Side-chain replacements in an antibody Fv directed at an adenylate-forming enzyme

The target is a class I adenylate-forming enzyme family protein from Actinomycetes, possibly a single domain of it.

Target sequence: TKDADGYYTIVDRKKDLIIRGGYNVYPREVEEILYQHPAVAEAAVIGIQHAELGEEVGAAVALKPGAEVDPEELKNFVRDRLAAYKYPRSVWLVDALPKGPTGKILRRKVERSE

Starting Fv, with heavy (H:) and light (L:) chains each numbered sequentially: VH: EVQLQESGPSLVKPSQTLSLTCSVTGDSVTSYLWSWIRKFPGNKLEYMGYIAINGDTIYHPSLKSRISITRDTSKNQYYLQLNSVTTEDTATYYCARGTGTYWGQGTSVTVSS VL: DIVLTQSPATLSVTPGDSVSLSCRASQSSDGPRHWYQQKSHESPRLLIKYASTLASGIPSRFSGSGSGTDFTLSINSVETEDFGMYFCQQRDDFEITFGGGTKLEIK

Co-folded model of the target and the binder:
């Protein structure tokens, strides 16, 4: 594949996949749905350890300046658009997401907020 | 305003394939999850399945071997195909946004008497 | 598989009465609980979403409550236009199911 500058970028496929109860959930797919919500500035979807499922789907979301939204609304936004096993069961709001030198969000540095 | 309209045959012979179309206006078939639901004589509802915005489908387990839900984004339509019908498939068929936020008018289908 | 049992199957009332319709799930799930009304010769319409949130355009005499396996639709002071079928719905990871319905009819 090519990025916006025409240069091939190697994607870390292990970090781009959540396996929830044996079913594949791709963080980017869920993130792209969350970006469609008018209040969302940035989103990072991650796997959370789960005793029965192996992983559960979670999402850290930064809102646009001045926006306010109940995290439950963000869950339902995905729930209404994708198969039910894909929507995040935990959504938490953050001020900013961790980023690397290229400005890409670093999912592996995202931590669940209490 | 979102509107859904079912179309297709009102009579289908046993062993044939039932094919129905849902025409959507006021929203895009790629913006939401879209469902087929049917009501049997005796007022019992059965959720048949859905197509998600990415094209994933989920079907009722009892129908999984003979149901297909597809869409045509250029026509803003989605479709039900139910193979090998029997008289037990006689029902009113509805298309719906989500699992029931908006419903079509319903189309009555009789599988021969 | 999650089975939704609605009770009673038929409820005969006089306009002005207040009623409660039950929906009991065979097991708990984290999926939504929705309620639908279907009058004769009409399509179903959404009344309550996510167990307790009133859908747009639905009169405030309707309300929903419950969690886990036990859910209730309440109608405060039934009106003549309320007679018809009522269905509950659940969604888990792979199944969407309806209850068997409750018929609300005039006494």
């Amino acid at each position: 594949t090519k990025d916006a500058d025409g240069y091939y970028t190697i994607v870390d496929r292990k970090k781009d996949l959540i396996i929830r109860g044996g079913y594949n959930v791709y963080p980017r797919e869920v993130e792209e749905i969350l970006y469609q919500h008018p209040a969302v500035a940035e989103a990072a979807v991650i796997g959370i350890q789960h005793a029965e499922l192996g992983e559960e789907v979670g999402a850290a979301v930064a809102l646009k300046p001045g926006a306010e939204v109940d995290p439950e609304e963000l869950k339902n936004f995905v729930r209404d658009r994708l198969a039910a096993y894909k929507y995040p069961r935990s959504v938490w709001l953050v001020d900013a997401l961790p980023k690397g030198p290229t400005g890409k969000i670093l999912r592996r540095k995202v931590e669940r907020s209490e | 305003e979102v509107q859904l309209q079912e179309s297709g045959p009102s009579l289908v012979k046993p062993s044939q394939t039932l094919s129905l179309t849902c025409s959507v206006t006021g929203d895009s078939v790629t913006s939401y999850l879209w469902s087929w639901i049917r009501k049997f004589p005796g007022n019992k509802l059965e959720y048949m399945g859905y197509i998600a915005i990415n094209g994933d489908t989920i079907y009722h387990p009892s129908l999984k071997s003979r149901i297909s839900i597809t869409r045509d984004t250029s026509k803003n339509q989605y479709y039900l195909q139910l193979n090998s019908v029997t008289t037990e498939d006689t029902a009113t068929y509805y298309c719906a946004r989500g699992t029931g936020t908006y419903w079509g008018q319903g189309t009555s289908v009789t599988v021969s008497s | 598989d999650i089975v939704l049992t609605q009770s009673p199957a038929t409820l005969s009332v006089t306009p002005g009465d207040s009623v409660s319709l039950s929906c009991r799930a065979s097991q708990s799930s984290d999926g939504p609980r929705h309620w639908y009304q279907q009058k004769s010769h009409e399509s179903p319409r959404l009344l309550i979403k996510y167990a307790s949130t009133l859908a747009s355009g639905i009169p405030s005499r309707f309300s929903g409550s419950g969690s886990g396996t036990d859910f209730t639709l309440s109608i405060n002071s039934v009106e003549t236009e309320d007679f018809g079928m009522y269905f509950c719905q659940q969604r888990d990871d792979f199944e969407i199911t309806f209850g068997g319905g409750t018929k609300l009819e005039i006494k």

All structures and effects described here are computed predictions rather than measurements.

The first variant carries L:Arg91→Glu. In the starting design, this CDR-L3 arginine hydrogen-bonds to the backbone of the target's Arg79 and Leu82 and rests against Ala84. The prediction, in short, is better binding. Glutamate gives up those contacts and forms a salt bridge with Arg79. The likely benefit is electrostatic, since a positive side chain near a target arginine becomes a negative one. This variant becomes the parent, the design on which further replacements are made and against which they are judged.

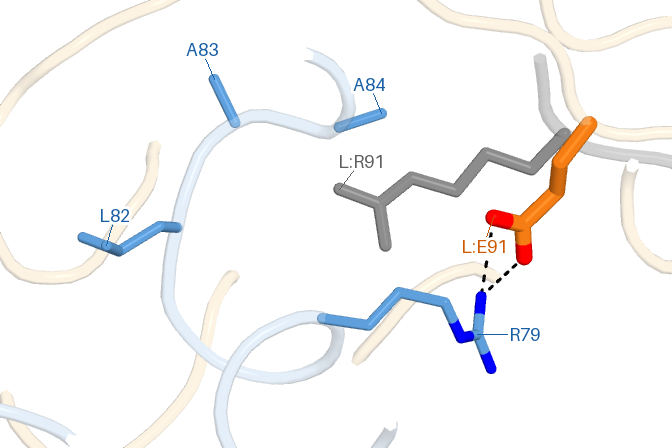
L:Arg91→Glu near target Arg79, Leu82, Ala83 and Ala84, with the old side chain in gray, the new one in orange and target residues in blue. Each close-up shows one of several predicted models, with close polar atoms joined by dashes; the text follows the consensus of the predictions, so the two can differ.

The next variant is L:Tyr50→Phe/L:Asp93→Asn. The CDR-L2 tyrosine lies against the target's helical Asn76 and Arg79 and hydrogen-bonds to both, while the CDR-L3 aspartate forms salt bridges with Arg20 and Arg89 and touches Tyr85. Predicted binding falls far behind that of the parent. The Fv shifts on the target, and the phenylalanine lies among Glu72, Lys75, Asn76, Arg79 and Tyr87 without hydrogen bonds. The asparagine only grazes Arg20. Although both replacements nearly preserve shape, one removes a hydroxyl and the other a charge, and either loss could matter. The parent is retained.

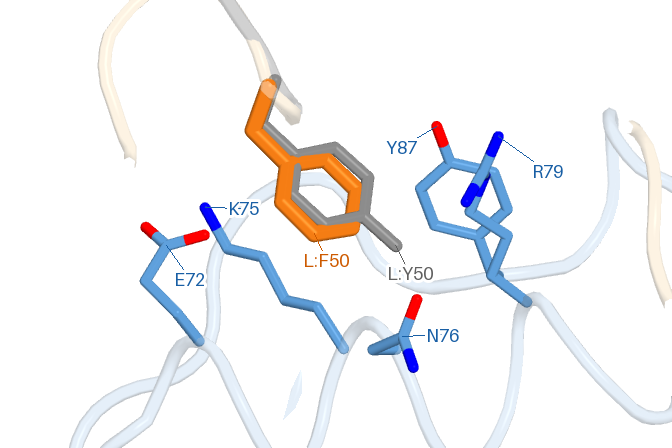
L:Tyr50→Phe with target Glu72, Lys75, Asn76, Arg79 and Tyr87, the old binder superimposed on the new pose.

In H:Tyr50→Asn/L:Asp93→Gly, the same aspartate is replaced along with a CDR-H2 tyrosine that covers target Ala83 and hydrogen-bonds to the backbone of Ala84. The pair is predicted to leave the Fv far less potent at binding than the parent. H:Asn50 finds no lasting contact, and the glycine scarcely reaches Arg20 or Tyr85. The pose moves, and the salt bridge from H:Asp56 to Lys86 is lost. Shortening side chains in both chains probably removes too much support, although the blame cannot be apportioned.

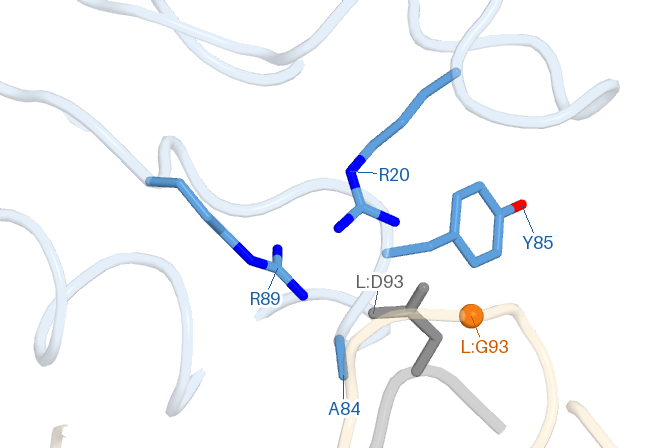
L:Asp93→Gly with target Arg20, Ala84, Tyr85 and Arg89.

H:Tyr32→Asn alters a CDR-H1 residue whose ring lies against Asp80 and Arg81 of the target helix. Relative to the parent, the modelled variant is a much poorer binder. Asparagine makes only glancing contact with either residue. A broad ring can cover the hydrocarbon stretch of an arginine side chain, and a short amide apparently cannot do the same job.

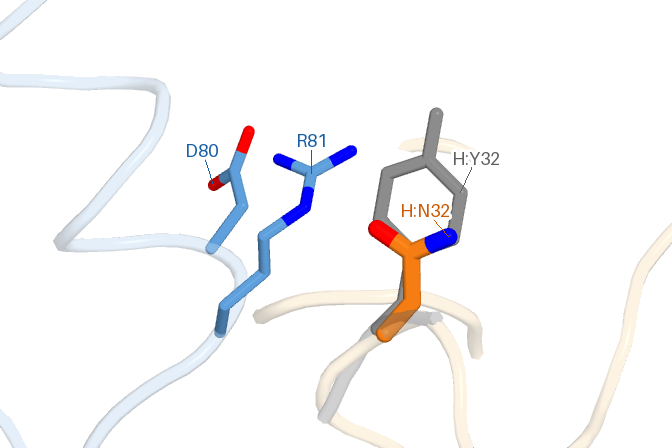
H:Tyr32→Asn beside target Asp80 and Arg81.

H:Ile53→Leu exchanges one isomer for another in CDR-H2. The isoleucine packs against target Ile33 and Arg81, and its backbone hydrogen-bonds to that of Arg81. The variant is predicted to bind less strongly. Leucine keeps all these contacts. Elsewhere H:Tyr32 gains a hydrogen bond to Arg81 and L:Tyr50 loses its packing against Arg79, so the contacts offer no clear explanation. One possibility is that the site prefers a side chain branched at the β-carbon, close to the backbone, whereas leucine branches farther out.

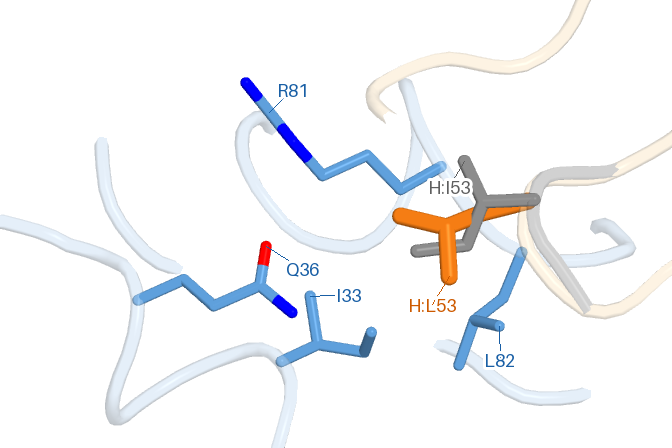
H:Ile53→Leu among target Ile33, Gln36, Arg81 and Leu82.

H:Asp56→Thr replaces a CDR-H2 residue with mixed surroundings, for it forms a salt bridge with target Lys86 but also lies near the like charge of Glu29. In brief, worse binding is expected. Threonine merely brushes Ala83 and Lys86. Removing the charge should relieve the repulsion, but the attraction to the lysine appears to be worth more, and L:Arg91→Glu remains the only replacement in the parent.

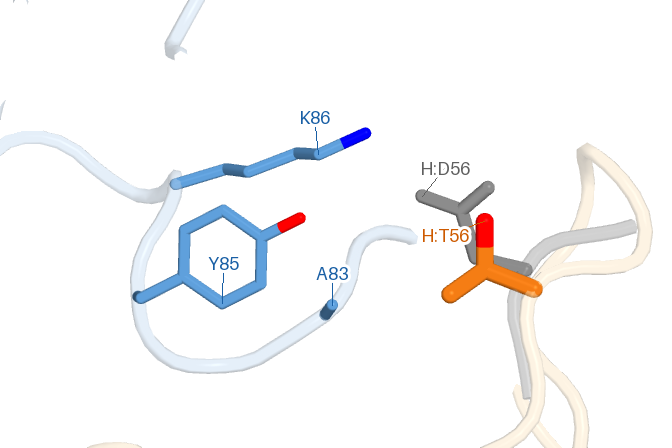
H:Asp56→Thr with target Ala83, Tyr85 and Lys86.

L:Pro32→Gly/L:Asp93→Glu combines two light-chain replacements. The CDR-L1 proline rests on target Arg79, and the aspartate pairs with Arg20 and Arg89 beside Tyr85. Computed binding trails the parent's by a wide margin. Glycine all but loses contact with Arg79, while glutamate keeps the salt bridges and packs against Ala84 instead of Tyr85. Preserving the charge is thus not enough in this pair. The cost may come from losing the proline's surface and rigidity, from the longer acidic side chain, or from both.

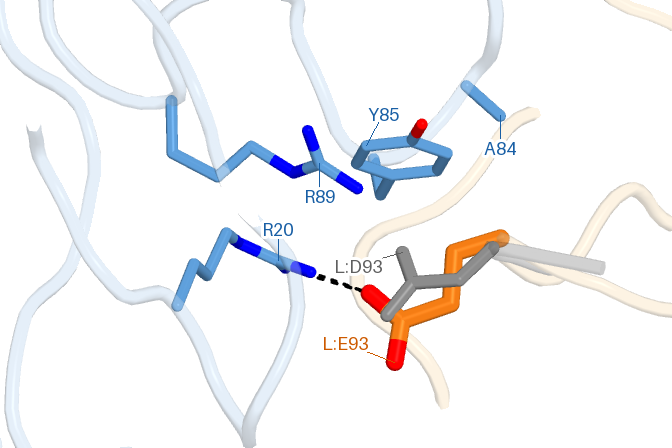
L:Asp93→Glu with target Arg20, Ala84, Tyr85 and Arg89.

H:Leu33→Asp changes a CDR-H1 residue that touches target Asp80 and shares a backbone-to-backbone hydrogen bond with it. The replacement is expected to make the Fv far less potent at binding. No reliable pose emerges, so new contacts cannot be assigned. Plausibly, this closely packed position needs the shape and nonpolar character of leucine, and a carboxylate would have to shed water while approaching the negative charge of Asp80.

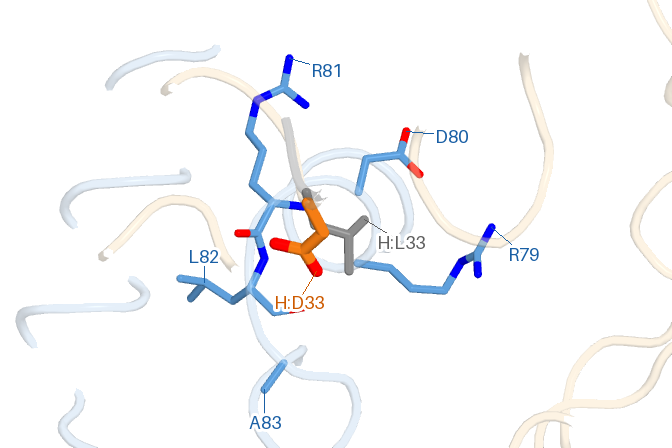
H:Leu33→Asp with target residues Arg79 to Ala83, the variant superimposed on the earlier design's pose.

L:Phe94→Val concerns a CDR-L3 ring that contacts the target's Tyr23, on a strand, and Tyr85, in a helix. Compared with the parent, this variant is a much poorer binder in the prediction. Valine still touches Tyr23 but no longer reaches Tyr85. Hydrophobicity alone seems insufficient here, and the length and flat face of phenylalanine are probably what let it engage both tyrosines.

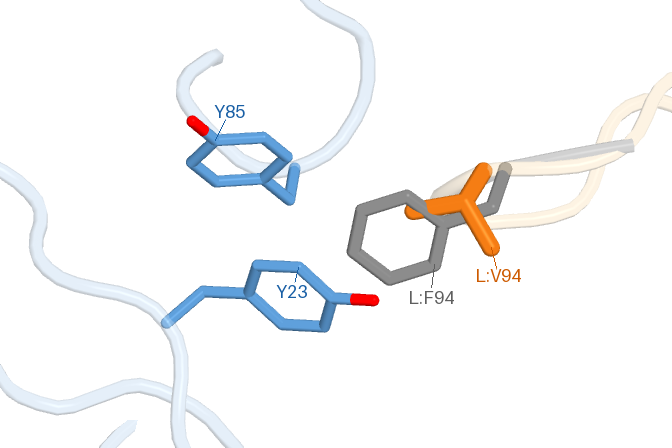
L:Phe94→Val beside target Tyr23 and Tyr85.

H:Leu33→Phe/L:Pro32→Glu replaces the leucine that meets target Asp80 and the proline that meets Arg79. The variant is predicted to bind far less strongly. Again the complex cannot be modelled with confidence. A bulky ring might crowd the neighboring backbone hydrogen bond, and glutamate might loosen CDR-L1 despite its suitable charge, but neither effect is isolated. Both variants that replace H:Leu33 lack a dependable pose, which is consistent with a strict requirement there.

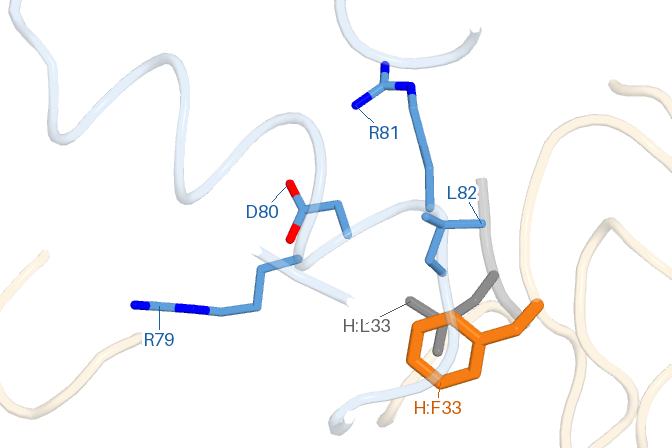
H:Leu33→Phe with target Arg79, Asp80, Arg81 and Leu82.

L:Asp93→Tyr/L:Phe94→Ile alters adjacent CDR-L3 residues, the first paired with target Arg20 and Arg89, the second touching Tyr23, and both touching Tyr85. The forecast is much worse binding. The new tyrosine lies against Tyr23 and target Leu53, and the isoleucine contacts only Tyr23. The salt bridges and both residues' hold on Tyr85 are gone. New hydrogen bonds from H:Thr99 and L:His34 to Arg79 apparently do not compensate, and the parent stands.

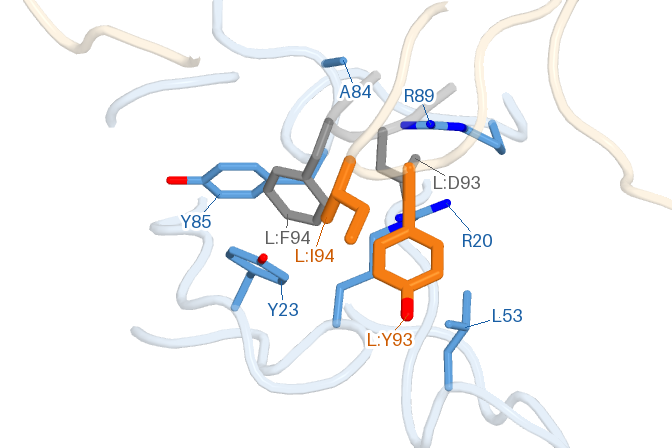
L:Asp93→Tyr/L:Phe94→Ile with target Arg20, Tyr23, Leu53, Ala84, Tyr85 and Arg89.

H:Ile53→Val shortens the side chain that lies against target Ile33 and Arg81. Modelled binding surpasses that of the parent. Valine preserves the packing and the backbone hydrogen bond. Nearby, H:Asn54 now packs against Glu29, H:Leu33 moves its packing from Asp80 to Arg81, and H:Tyr32 hydrogen-bonds to Arg81. That bond also appears in the leucine variant, so it cannot alone explain the gain. The order of valine, then isoleucine, then leucine suggests a tight site that suits a compact, β-branched residue. The new parent carries L:Arg91→Glu/H:Ile53→Val.

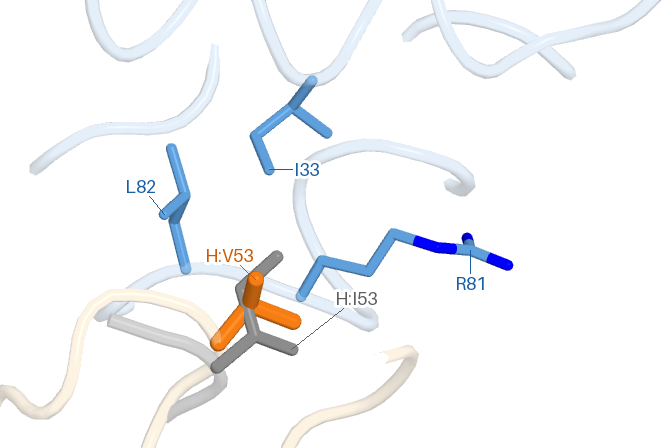
H:Ile53→Val with target Ile33, Arg81 and Leu82.

H:Gly98→Ala adds a methyl group in CDR-H3, where glycine has no persistent contact with the target. By prediction, the variant is about as potent at binding as the parent. Alanine touches Asp80, and H:Leu33 regains its packing against that residue. There seems to be room for the methyl group, but the added contact brings no clear benefit, and the variant is not adopted.

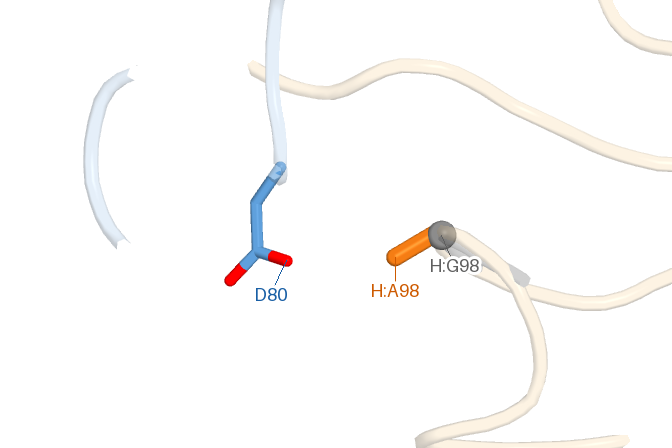
H:Gly98→Ala beside target Asp80.

L:Asp93→Pro replaces the partner of target Arg20 and Arg89, this time with no accompanying change. Relative to the parent, the Fv is computed to be a poorer binder. Proline packs against Ala84 and Tyr85 but cannot form salt bridges, which is the likely cost. The decline is smaller than in the double variants involving this position, so their second replacements may contribute, or proline may simply be better tolerated.

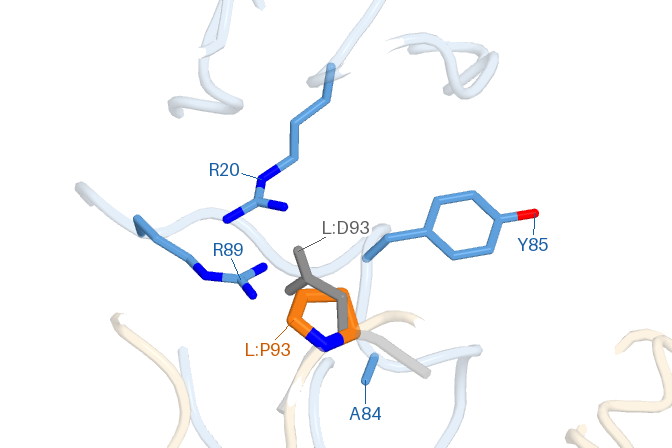
L:Asp93→Pro with target Arg20, Ala84, Tyr85 and Arg89.

H:Gly55→Leu/H:Gly98→Ala replaces glycines in CDR-H2 and CDR-H3, neither of which steadily touches the target. The variant is predicted to bind more strongly. H:Ala98 and H:Leu33 pack against Asp80, as they do with the alanine alone, while H:Leu55 stays out of regular contact. Because the alanine by itself makes little difference in the same parent, the gain points to the leucine or to the combination. The contacts do not explain it, although an effect on the shape of CDR-H2 is conceivable. Both replacements pass into the parent.

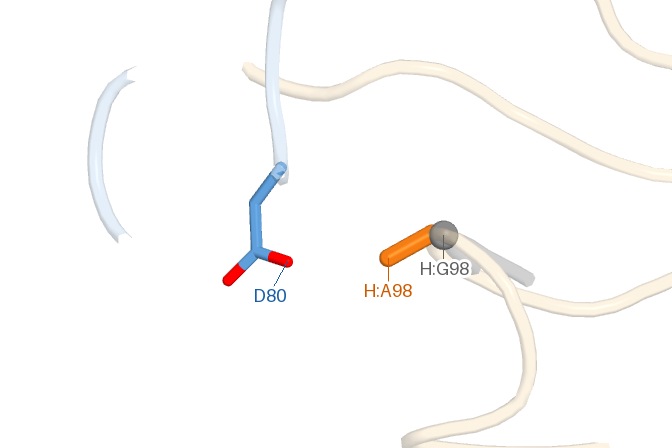
H:Gly98→Ala, as part of the double variant, beside target Asp80.

H:Tyr50→Phe/L:Phe94→Ser changes the tyrosine that contacts target Ala83 and the Ala84 backbone, together with the ring that spans Tyr23 and Tyr85. The predicted result is much worse binding. H:Phe50 still covers Ala83 but lacks the hydroxyl for the hydrogen bond. Serine touches and hydrogen-bonds to Tyr23 but loses Tyr85, as valine and isoleucine do. The recurring loss makes L:Phe94 a likely part of the explanation, though the missing hydroxyl may also count. The parent is kept.

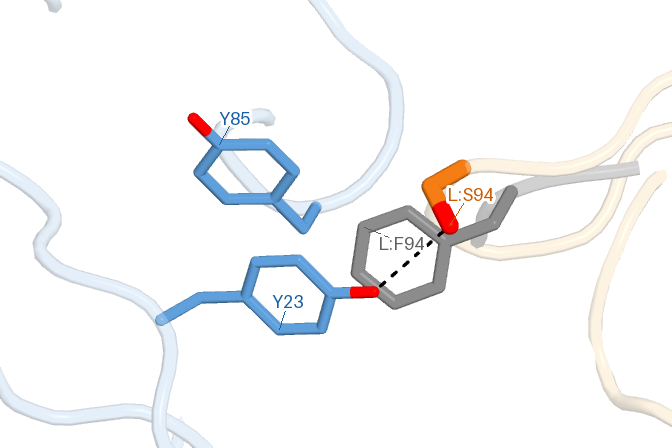
L:Phe94→Ser beside target Tyr23 and Tyr85.

The best design overall carries L:Arg91→Glu/H:Ile53→Val/H:Gly55→Leu/H:Gly98→Ala. It is predicted to bind far better than the starting Fv, and its interface is modelled with confidence. The salt bridge from L:Glu91 to Arg79 is not among its steady contacts, so removing the arginine may matter as much as forming that pair.

Final sequence: VH: EVQLQESGPSLVKPSQTLSLTCSVTGDSVTSYLWSWIRKFPGNKLEYMGYIAVNLDTIYHPSLKSRISITRDTSKNQYYLQLNSVTTEDTATYYCARATGTYWGQGTSVTVSS VL: DIVLTQSPATLSVTPGDSVSLSCRASQSSDGPRHWYQQKSHESPRLLIKYASTLASGIPSRFSGSGSGTDFTLSINSVETEDFGMYFCQQEDDFEITFGGGTKLEIK

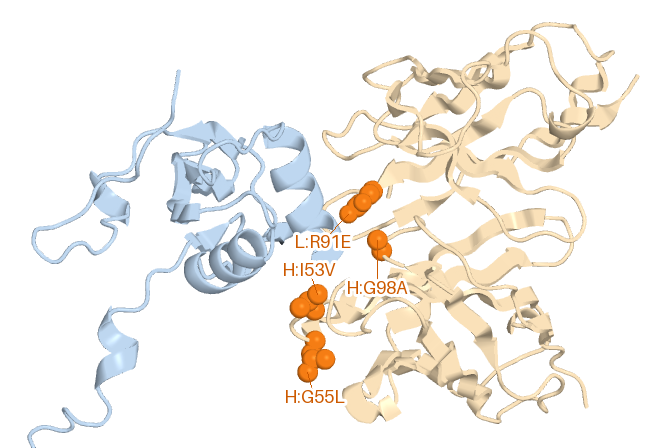
The final complex, with the target in pale blue, the binder in pale orange and side chains that differ from the start as orange spheres.

The predictions favor a binder that follows the target from Asn76 to Lys86 and meets the surrounding positive charges with acidic side chains: L:Asp93 for Arg20 and Arg89, H:Asp56 for Lys86, and glutamate rather than arginine at L:91, near Arg79. They favor aromatic rings at H:Tyr32, over Asp80 and Arg81, and at L:Phe94, across Tyr23 and Tyr85. Compact valine suits H:53 beside target Ile33, and leucine suits H:33, both positions where the binder's backbone hydrogen-bonds to the target's. H:Leu55 with H:Ala98 is also preferred, for uncertain reasons. H:Tyr50, L:Tyr50 and L:Pro32 appear worth keeping, though the evidence comes only from double variants. The changes to avoid, on these predictions, are neutralizing the acidic partners, shrinking the aromatic rings, placing leucine at H:53, and introducing negative charge or, less certainly, extra bulk at H:33.